Q: The target is a muconolactone isomerase domain-containing protein: MNFTLPLLMTLLPAAVIAQSQSGATSGMTNPPVPKTTEVLVIETPKQGVTFQQIIAVMPDEVRATAQLYLDGKIRQWYSRGDGRGVVFIIDATSEDEAKAIVESLPLSKQQLLDHQYVALGPFMPLRMLIGPAAQR

The starting minibinder is: MSVLERAKILKKILEEFYERGYITEEEKKEFIRGLLEAQEAATNPEVKLKLSMVILVMLQAPPSEYDIGIGYLDEVIKILEEEQ

The predicted pose of the binder on its target:
């Protein structure tokens, strides 16, 4: 039973939705988005950062992230499958909130990491994504 | 309580989690608190680093892999006994 490697949460590439903007349209052109209930954070070492630089900060980093976990701010940790860093699931309601939490950590304060943020929420029912034409 | 005594207690507890094959969320949090207390009390940088590795095991690994954390605690105990 593997607790720390539930790789079921795959980062789906953001779909590029071509916006067709018309001043006369009455249809739904932007589907509703879910309420943000957590934020996925992808961390990648910056180009040129050595393993020795990471290890030197690691005791402080682990202590700070463990405290965030105890405070309920980090819900899950993952190692990236490409070997290029880690992923956090952060208990936050906006990307800005997650950024404030994660970028205060020692590795980030030393400018050793790049970050990507994806706001997440509950799975939306299919009928809300298809639009009102399926109503009734 | 000394860091050595803390590490021996932590090792025994982690062995119990490993043997029974599961841990509750509350037990995991309490164990991590114990690891943080031991790490803060330690003065040897190598001991602090190894205790950080045990914390990482608790955050990222299932109980079936806690033998890795037990191994780091064994190393901590060995280092501290040699310092006496």
């Amino acid at each position: 039973m593997n607790f720390t490697l539930p790789l079921l949460m795959t980062l789906l590439p953001a779909a590029v939705i071509a916006q067709s903007q018309s001043g006369a349209t009455s249809g739904m052109t932007n589907p509703p988005v879910p309420k943000t209930t957590e934020v996925l954070v992808i961390e990648t070492p910056k180009q040129g950062v050595t393993f020795q630089q990471i290890i030197a900060v690691m005791p402080d980093e682990v202590r700070a992230t463990a405290q965030l976990y105890l405070d309920g701010k980090i819900r899950q940790w993952y190692s990236r499958g490409d070997g290029r860093g880690v992923v956090f699931i952060i208990d936050a309601t906006s990307e800005d909130e997650a950024k404030a939490i994660v970028e205060s950590l020692p590795l980030s304060k030393q400018q050793l990491l790049d970050h990507q943020y994806v706001a997440l929420g509950p799975f939306m029912p299919l009928r809300m994504l298809i639009g009102p034409a399926a109503q009734r | 309580m000394s860091v050595l005594e803390r590490a021996k207690i932590l090792k025994k507890i982690l062995e119990e989690f490993y043997e029974r094959g599961y841990i509750t969320e509350e037990e995991k949090k309490e164990f991590i608190r114990g690891l943080l207390e031991a790490q803060e009390a330690a003065t040897n940088p190598e001991v602090k680093l190894k205790l950080s590795m045990v914390i990482l095991v608790m955050l990222q690994a299932p109980p079936s892999e806690y033998d890795i954390g037990i191994g780091y605690l064994d190393e901590v105990i060995k280092i501290l006994e040699e310092e006496q």

A: All structures and binding changes here are computed predictions, not laboratory measurements.

Q: What does L59R, in the binder's third helix, do?

A: It is predicted to destabilize the complex greatly. Leu59 rests against the target's Ala66, Tyr69 and Trp77, whereas the arginine mutant has no reliable placement. A charge probably suits this hydrophobic patch poorly. The starting design remains the reference.

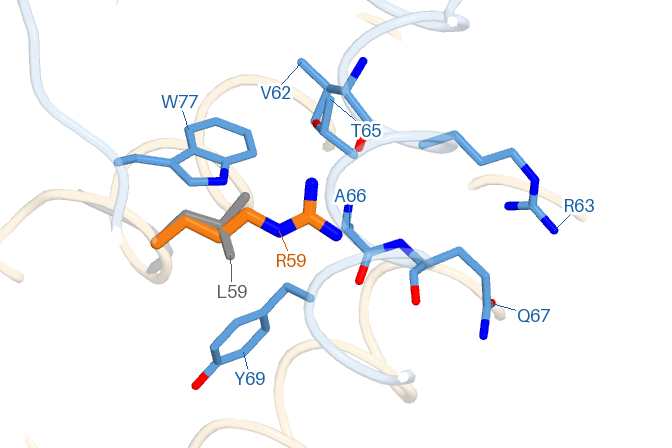
L59R overlaid on the reference pose near target Ala66, Tyr69 and Trp77, with the old side chain gray, the new one orange and target residues blue. Each close-up shows one of several predicted models, with close polar atoms joined by dashes; only those that persist from model to model count as bonds in the text.

Q: How about K29Q in the second helix, with P62A in a loop?

A: Predicted binding is essentially unchanged, so neither is kept. Gln29 lies against the target's Tyr69 and Leu70 as lysine does, suggesting that another long polar side chain can serve. Binder position 62 makes no lasting contact either way.

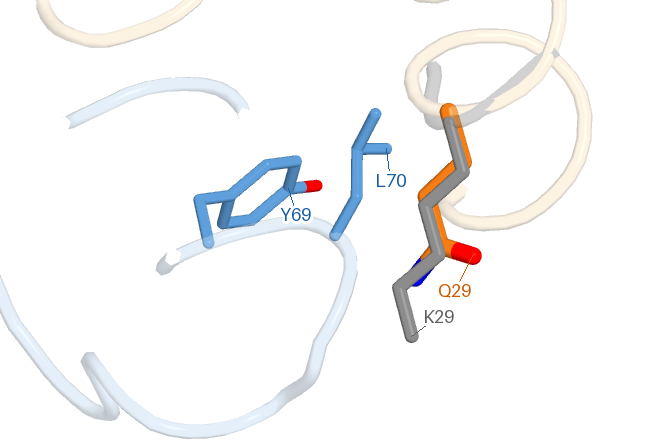
K29Q beside target Tyr69 and Leu70.

Q: And E25L with L36F, both in the second helix?

A: The modelled interface deteriorates sharply. Leu25 touches the target's Tyr69 but cannot make glutamate's hydrogen bond to it. Phe36 keeps leucine's contacts with target Arg63 and Ala66 and adds Gln67 and Leu70, but the backbone hydrogen bond to Arg63 goes. The binder shifts, parting its Lys29 from Tyr69 and its Arg33 from Leu70. Either swap could be responsible.

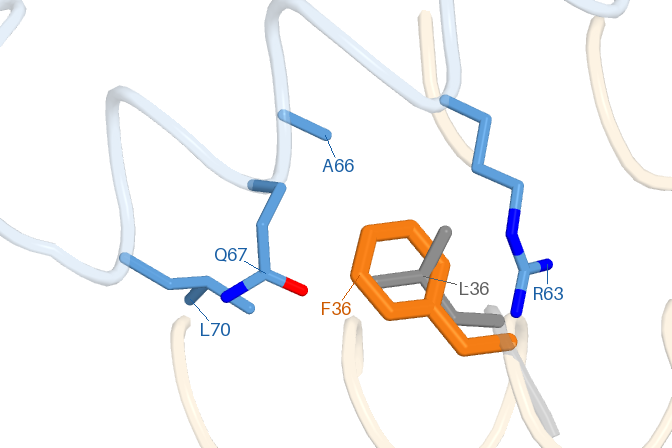
L36F among target Arg63, Ala66, Gln67 and Leu70.

Q: What about K28Y with A38L, in the same helix?

A: This pair is computed to be favorable and becomes the reference. Tyr28, like lysine, meets the target's Tyr69, perhaps as a better match for its aromatic ring; position 38 has no consistent contact before or after. As the binder shifts, its Ser52 gains a hydrogen bond to the backbone of target Pro59, although Glu25 loses its bond to target Tyr69 and Leu59 leaves target Ala66 and Tyr69. Neither swap can be credited alone.

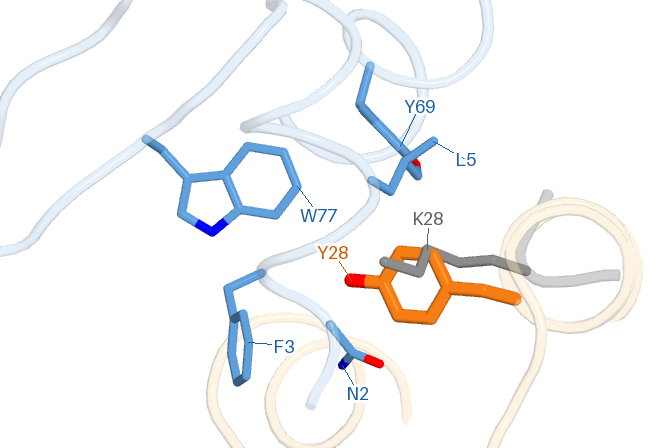
K28Y near target Tyr69 and Trp77.

Q: What happens with V76I, in the fourth helix?

A: Predicted binding is improved, and the swap is carried forward. Neither valine nor isoleucine holds a contact with the target, so the contacts do not explain the gain.

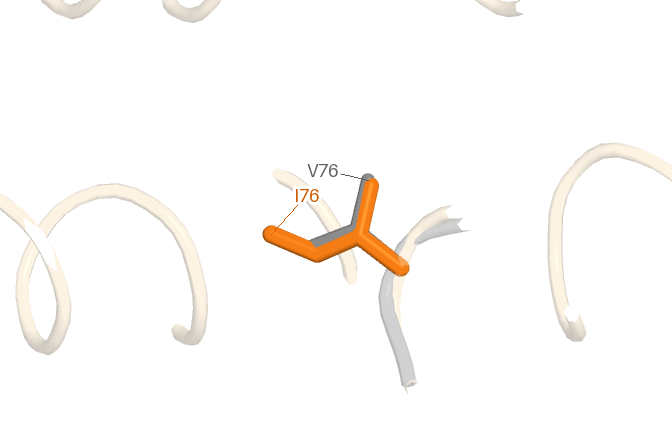
V76I with the old binder overlaid on the new pose, and no target residue near enough to draw.

Q: And I55K with L56I, in the third helix?

A: Together they are predicted to be very damaging. Ile55 and Leu56 both lean on the target's Val62, and the mutant cannot be placed with confidence. Lysine's charge beside that valine is a plausible cause, but the change in branching at 56 may also matter.

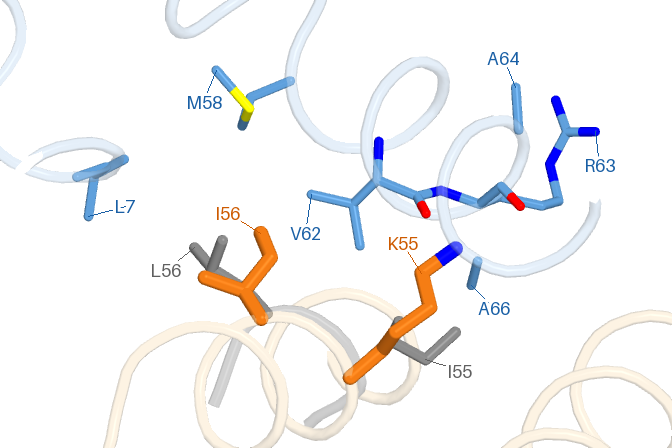
I55K and L56I overlaid on the reference pose near target Met58, Val62 and Ala66.

Q: How does S52D, in that helix, fare?

A: Predicted binding is greatly reduced. Asp52 still touches the target's Pro59 and forms a salt bridge with its Arg63, but serine's hydrogen bond to the Pro59 backbone disappears, and binder Leu36 loses Arg63. The charge pair apparently cannot replace a small hydrogen bond donor.

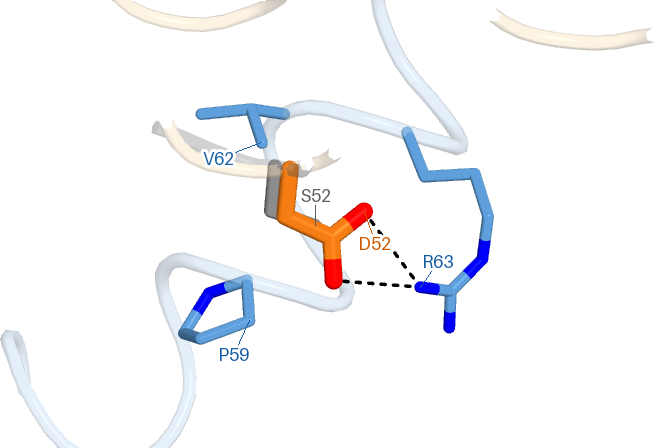
S52D near target Pro59, Val62 and Arg63.

Q: What if L59R comes with its neighbor Q60Y?

A: That mutant is computed to be highly unfavorable. Leu59 in the reference touches the target's Trp77 and makes a backbone hydrogen bond to it, while Arg59 holds no contact. The binder sits differently, with Tyr60 against target Phe51, where Gln60 has no regular partner. Tyrosine does not rescue the arginine.

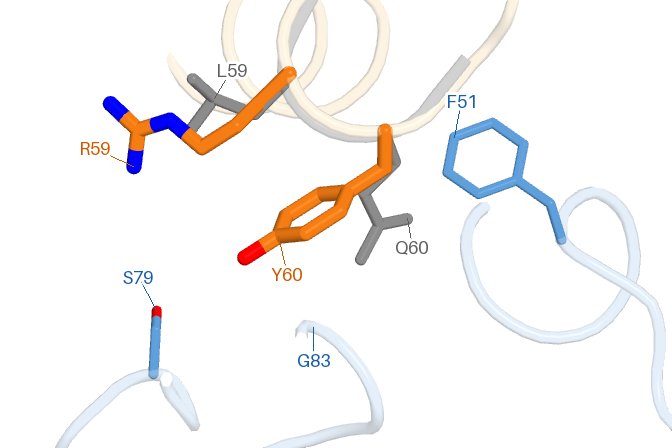
L59R and Q60Y with target Phe51, Ser79 and Gly83, the old binder overlaid on the new pose.

Q: What does Y28M do?

A: The modelled interface deteriorates markedly. Tyr28 spans the target's Tyr69 and Trp77 in the reference, but methionine reaches only Tyr69. The binder shifts, and its Gln39 and Glu40 gain a hydrogen bond and a salt bridge to target Arg63. Meanwhile its Leu36 leaves target Gln67, and its Ser52 and Leu59 lose their hydrogen bonds. The aromatic ring seems to help hold the pose.

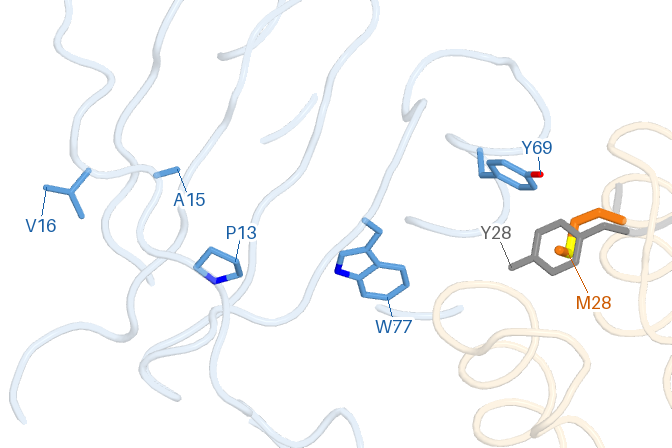
Y28M near target Tyr69 and Trp77.

Q: And Q39N, in the second helix?

A: It is predicted to stabilize the complex and joins the reference. Glutamine only grazes the target's Arg63, whereas the shorter asparagine settles against it. The binder shifts, and its Ser52 hydrogen bond moves from the target's Pro59 backbone to Arg63. A closer fit around that arginine may explain the gain.

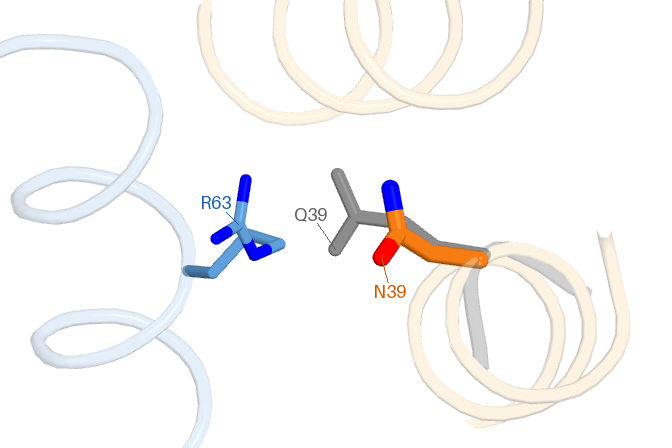
Q39N beside target Arg63.

Q: What about K29R with L59P?

A: Predicted binding is much reduced. Arg29 keeps the target's Tyr69 but trades packing against its Leu70 for a hydrogen bond to that residue's backbone. Leu59 now reaches target Val62, Thr65 and Trp77; proline retains only Trp77, without the backbone hydrogen bond. Binder Tyr28 and Gln60 gain hydrogen bonds to target Trp77 and Gln76, and Leu56 meets target Met58, but binder Ile32 loses Tyr69 and Ser52 its bond to Arg63. Proline may distort the helix, though its effect is not isolated.

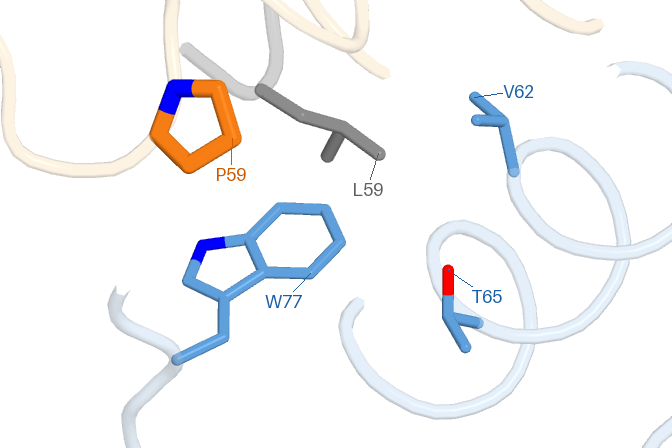
L59P near target Val62, Thr65 and Trp77.

Q: How does K29L fare?

A: It is predicted to be severely damaging. Lys29 lies along the target's Tyr69 and Leu70, and with leucine no dependable pose emerges. Given the glutamine result, this position may need a flexible chain with a polar tip.

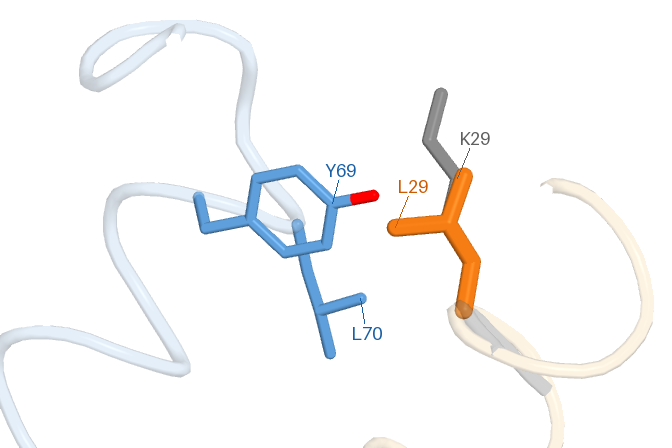
K29L overlaid on the reference pose beside target Tyr69 and Leu70.

Q: And K29W?

A: Tryptophan is computed to be strongly unfavorable, again leaving the placement uncertain. Its rigid bulk seems no substitute for lysine's slender chain along target Tyr69 and Leu70, however hydrophobic those neighbors are.

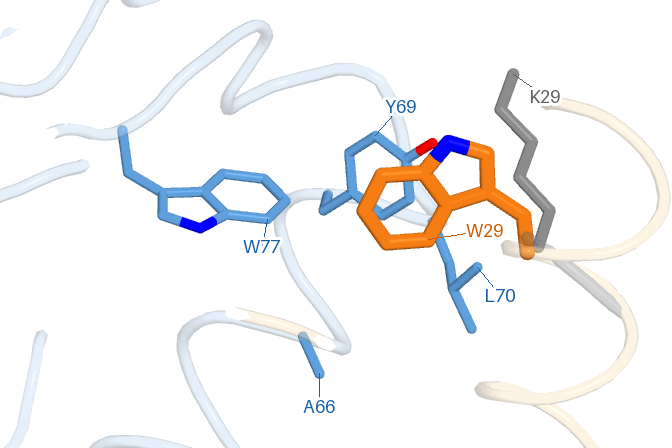
K29W overlaid on the reference pose near target Ala66, Tyr69, Leu70 and Trp77.

Q: What happens with L59I?

A: This swap is predicted to destabilize the complex substantially. Isoleucine keeps contact with the target's Trp77 but loses its Val62 and Thr65, along with the backbone hydrogen bond. Binder Ile32 also leaves target Tyr69. Since the two side chains are isomers, shape appears to matter here as well as hydrophobicity.

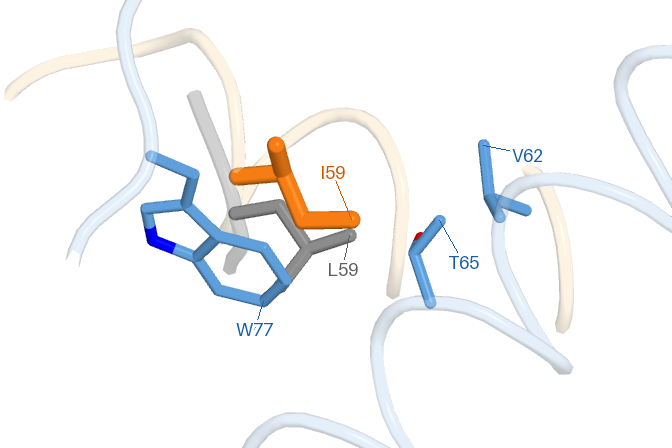
L59I near target Val62, Thr65 and Trp77.

Q: How about R33K, in the second helix?

A: It is predicted to be tolerated, with no clear gain, so the reference keeps Arg33. Both side chains touch the target's Leu70, probably through their hydrocarbon stems.

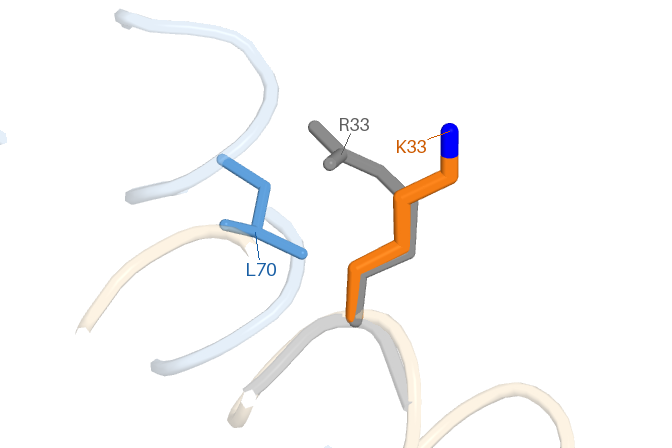
R33K beside target Leu70.

Q: And S52D together with L59P?

A: The modelled interface deteriorates greatly. Asp52 stays against the target's Pro59 and also meets its Arg63, replacing serine's hydrogen bond with a salt bridge. Binder Pro59 touches target Trp77 but gives up Val62, Thr65 and the backbone hydrogen bond, and binder Ile32 loses target Tyr69. Aspartate is unfavorable alone in an earlier reference, so proline's share is uncertain.

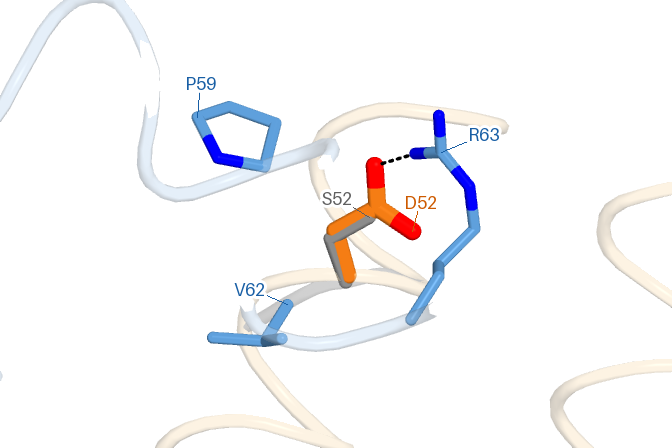
S52D near target Pro59, Val62 and Arg63, with the old binder overlaid on the new pose.

Q: Which design is best overall?

A: The one carrying K28Y, A38L, Q39N and V76I. Its predicted binding is greatly improved over the start, and its interface is modelled with confidence.

Its sequence is: MSVLERAKILKKILEEFYERGYITEEEYKEFIRGLLELNEAATNPEVKLKLSMVILVMLQAPPSEYDIGIGYLDEIIKILEEEQ

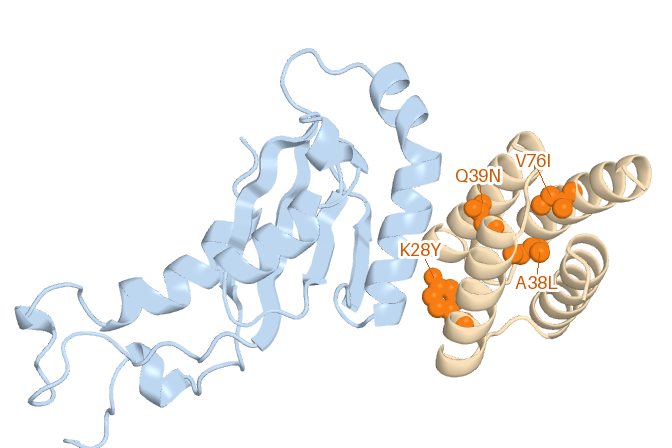
The whole final complex, with the target pale blue, the binder pale orange and side chains that differ from the start as orange spheres.

Q: What does this target want from a binder?

A: The predictions favor two helices covering a largely hydrophobic surface. On the binder's second helix, they favor an aromatic Tyr28 across target Tyr69 and Trp77, and a long polar residue at 29, lysine or apparently glutamine, along Tyr69 and Leu70. Arginine or lysine serves at 33. Binder Ile32, never varied, also covers Tyr69 and Leu70, while Leu36 meets target Arg63, Ala66 and Gln67.

On the third helix, they favor leucine at 59, fitted against target Val62, Thr65 and Trp77. Nonpolar Ile55 and Leu56 cover target Val62, and the untested Leu49 touches target Pro59. Around target Arg63, small neutral polar residues are preferred: the binder's Asn39 and Ser52. Binder Ile76 helps without any evident contact.

The predictions argue against leucine or tryptophan at binder position 29, methionine at 28, arginine or isoleucine at 59, and aspartate at 52, despite its salt bridge. Proline at 59, lysine at 55 and phenylalanine at 36 also look risky, though each appears only alongside another swap.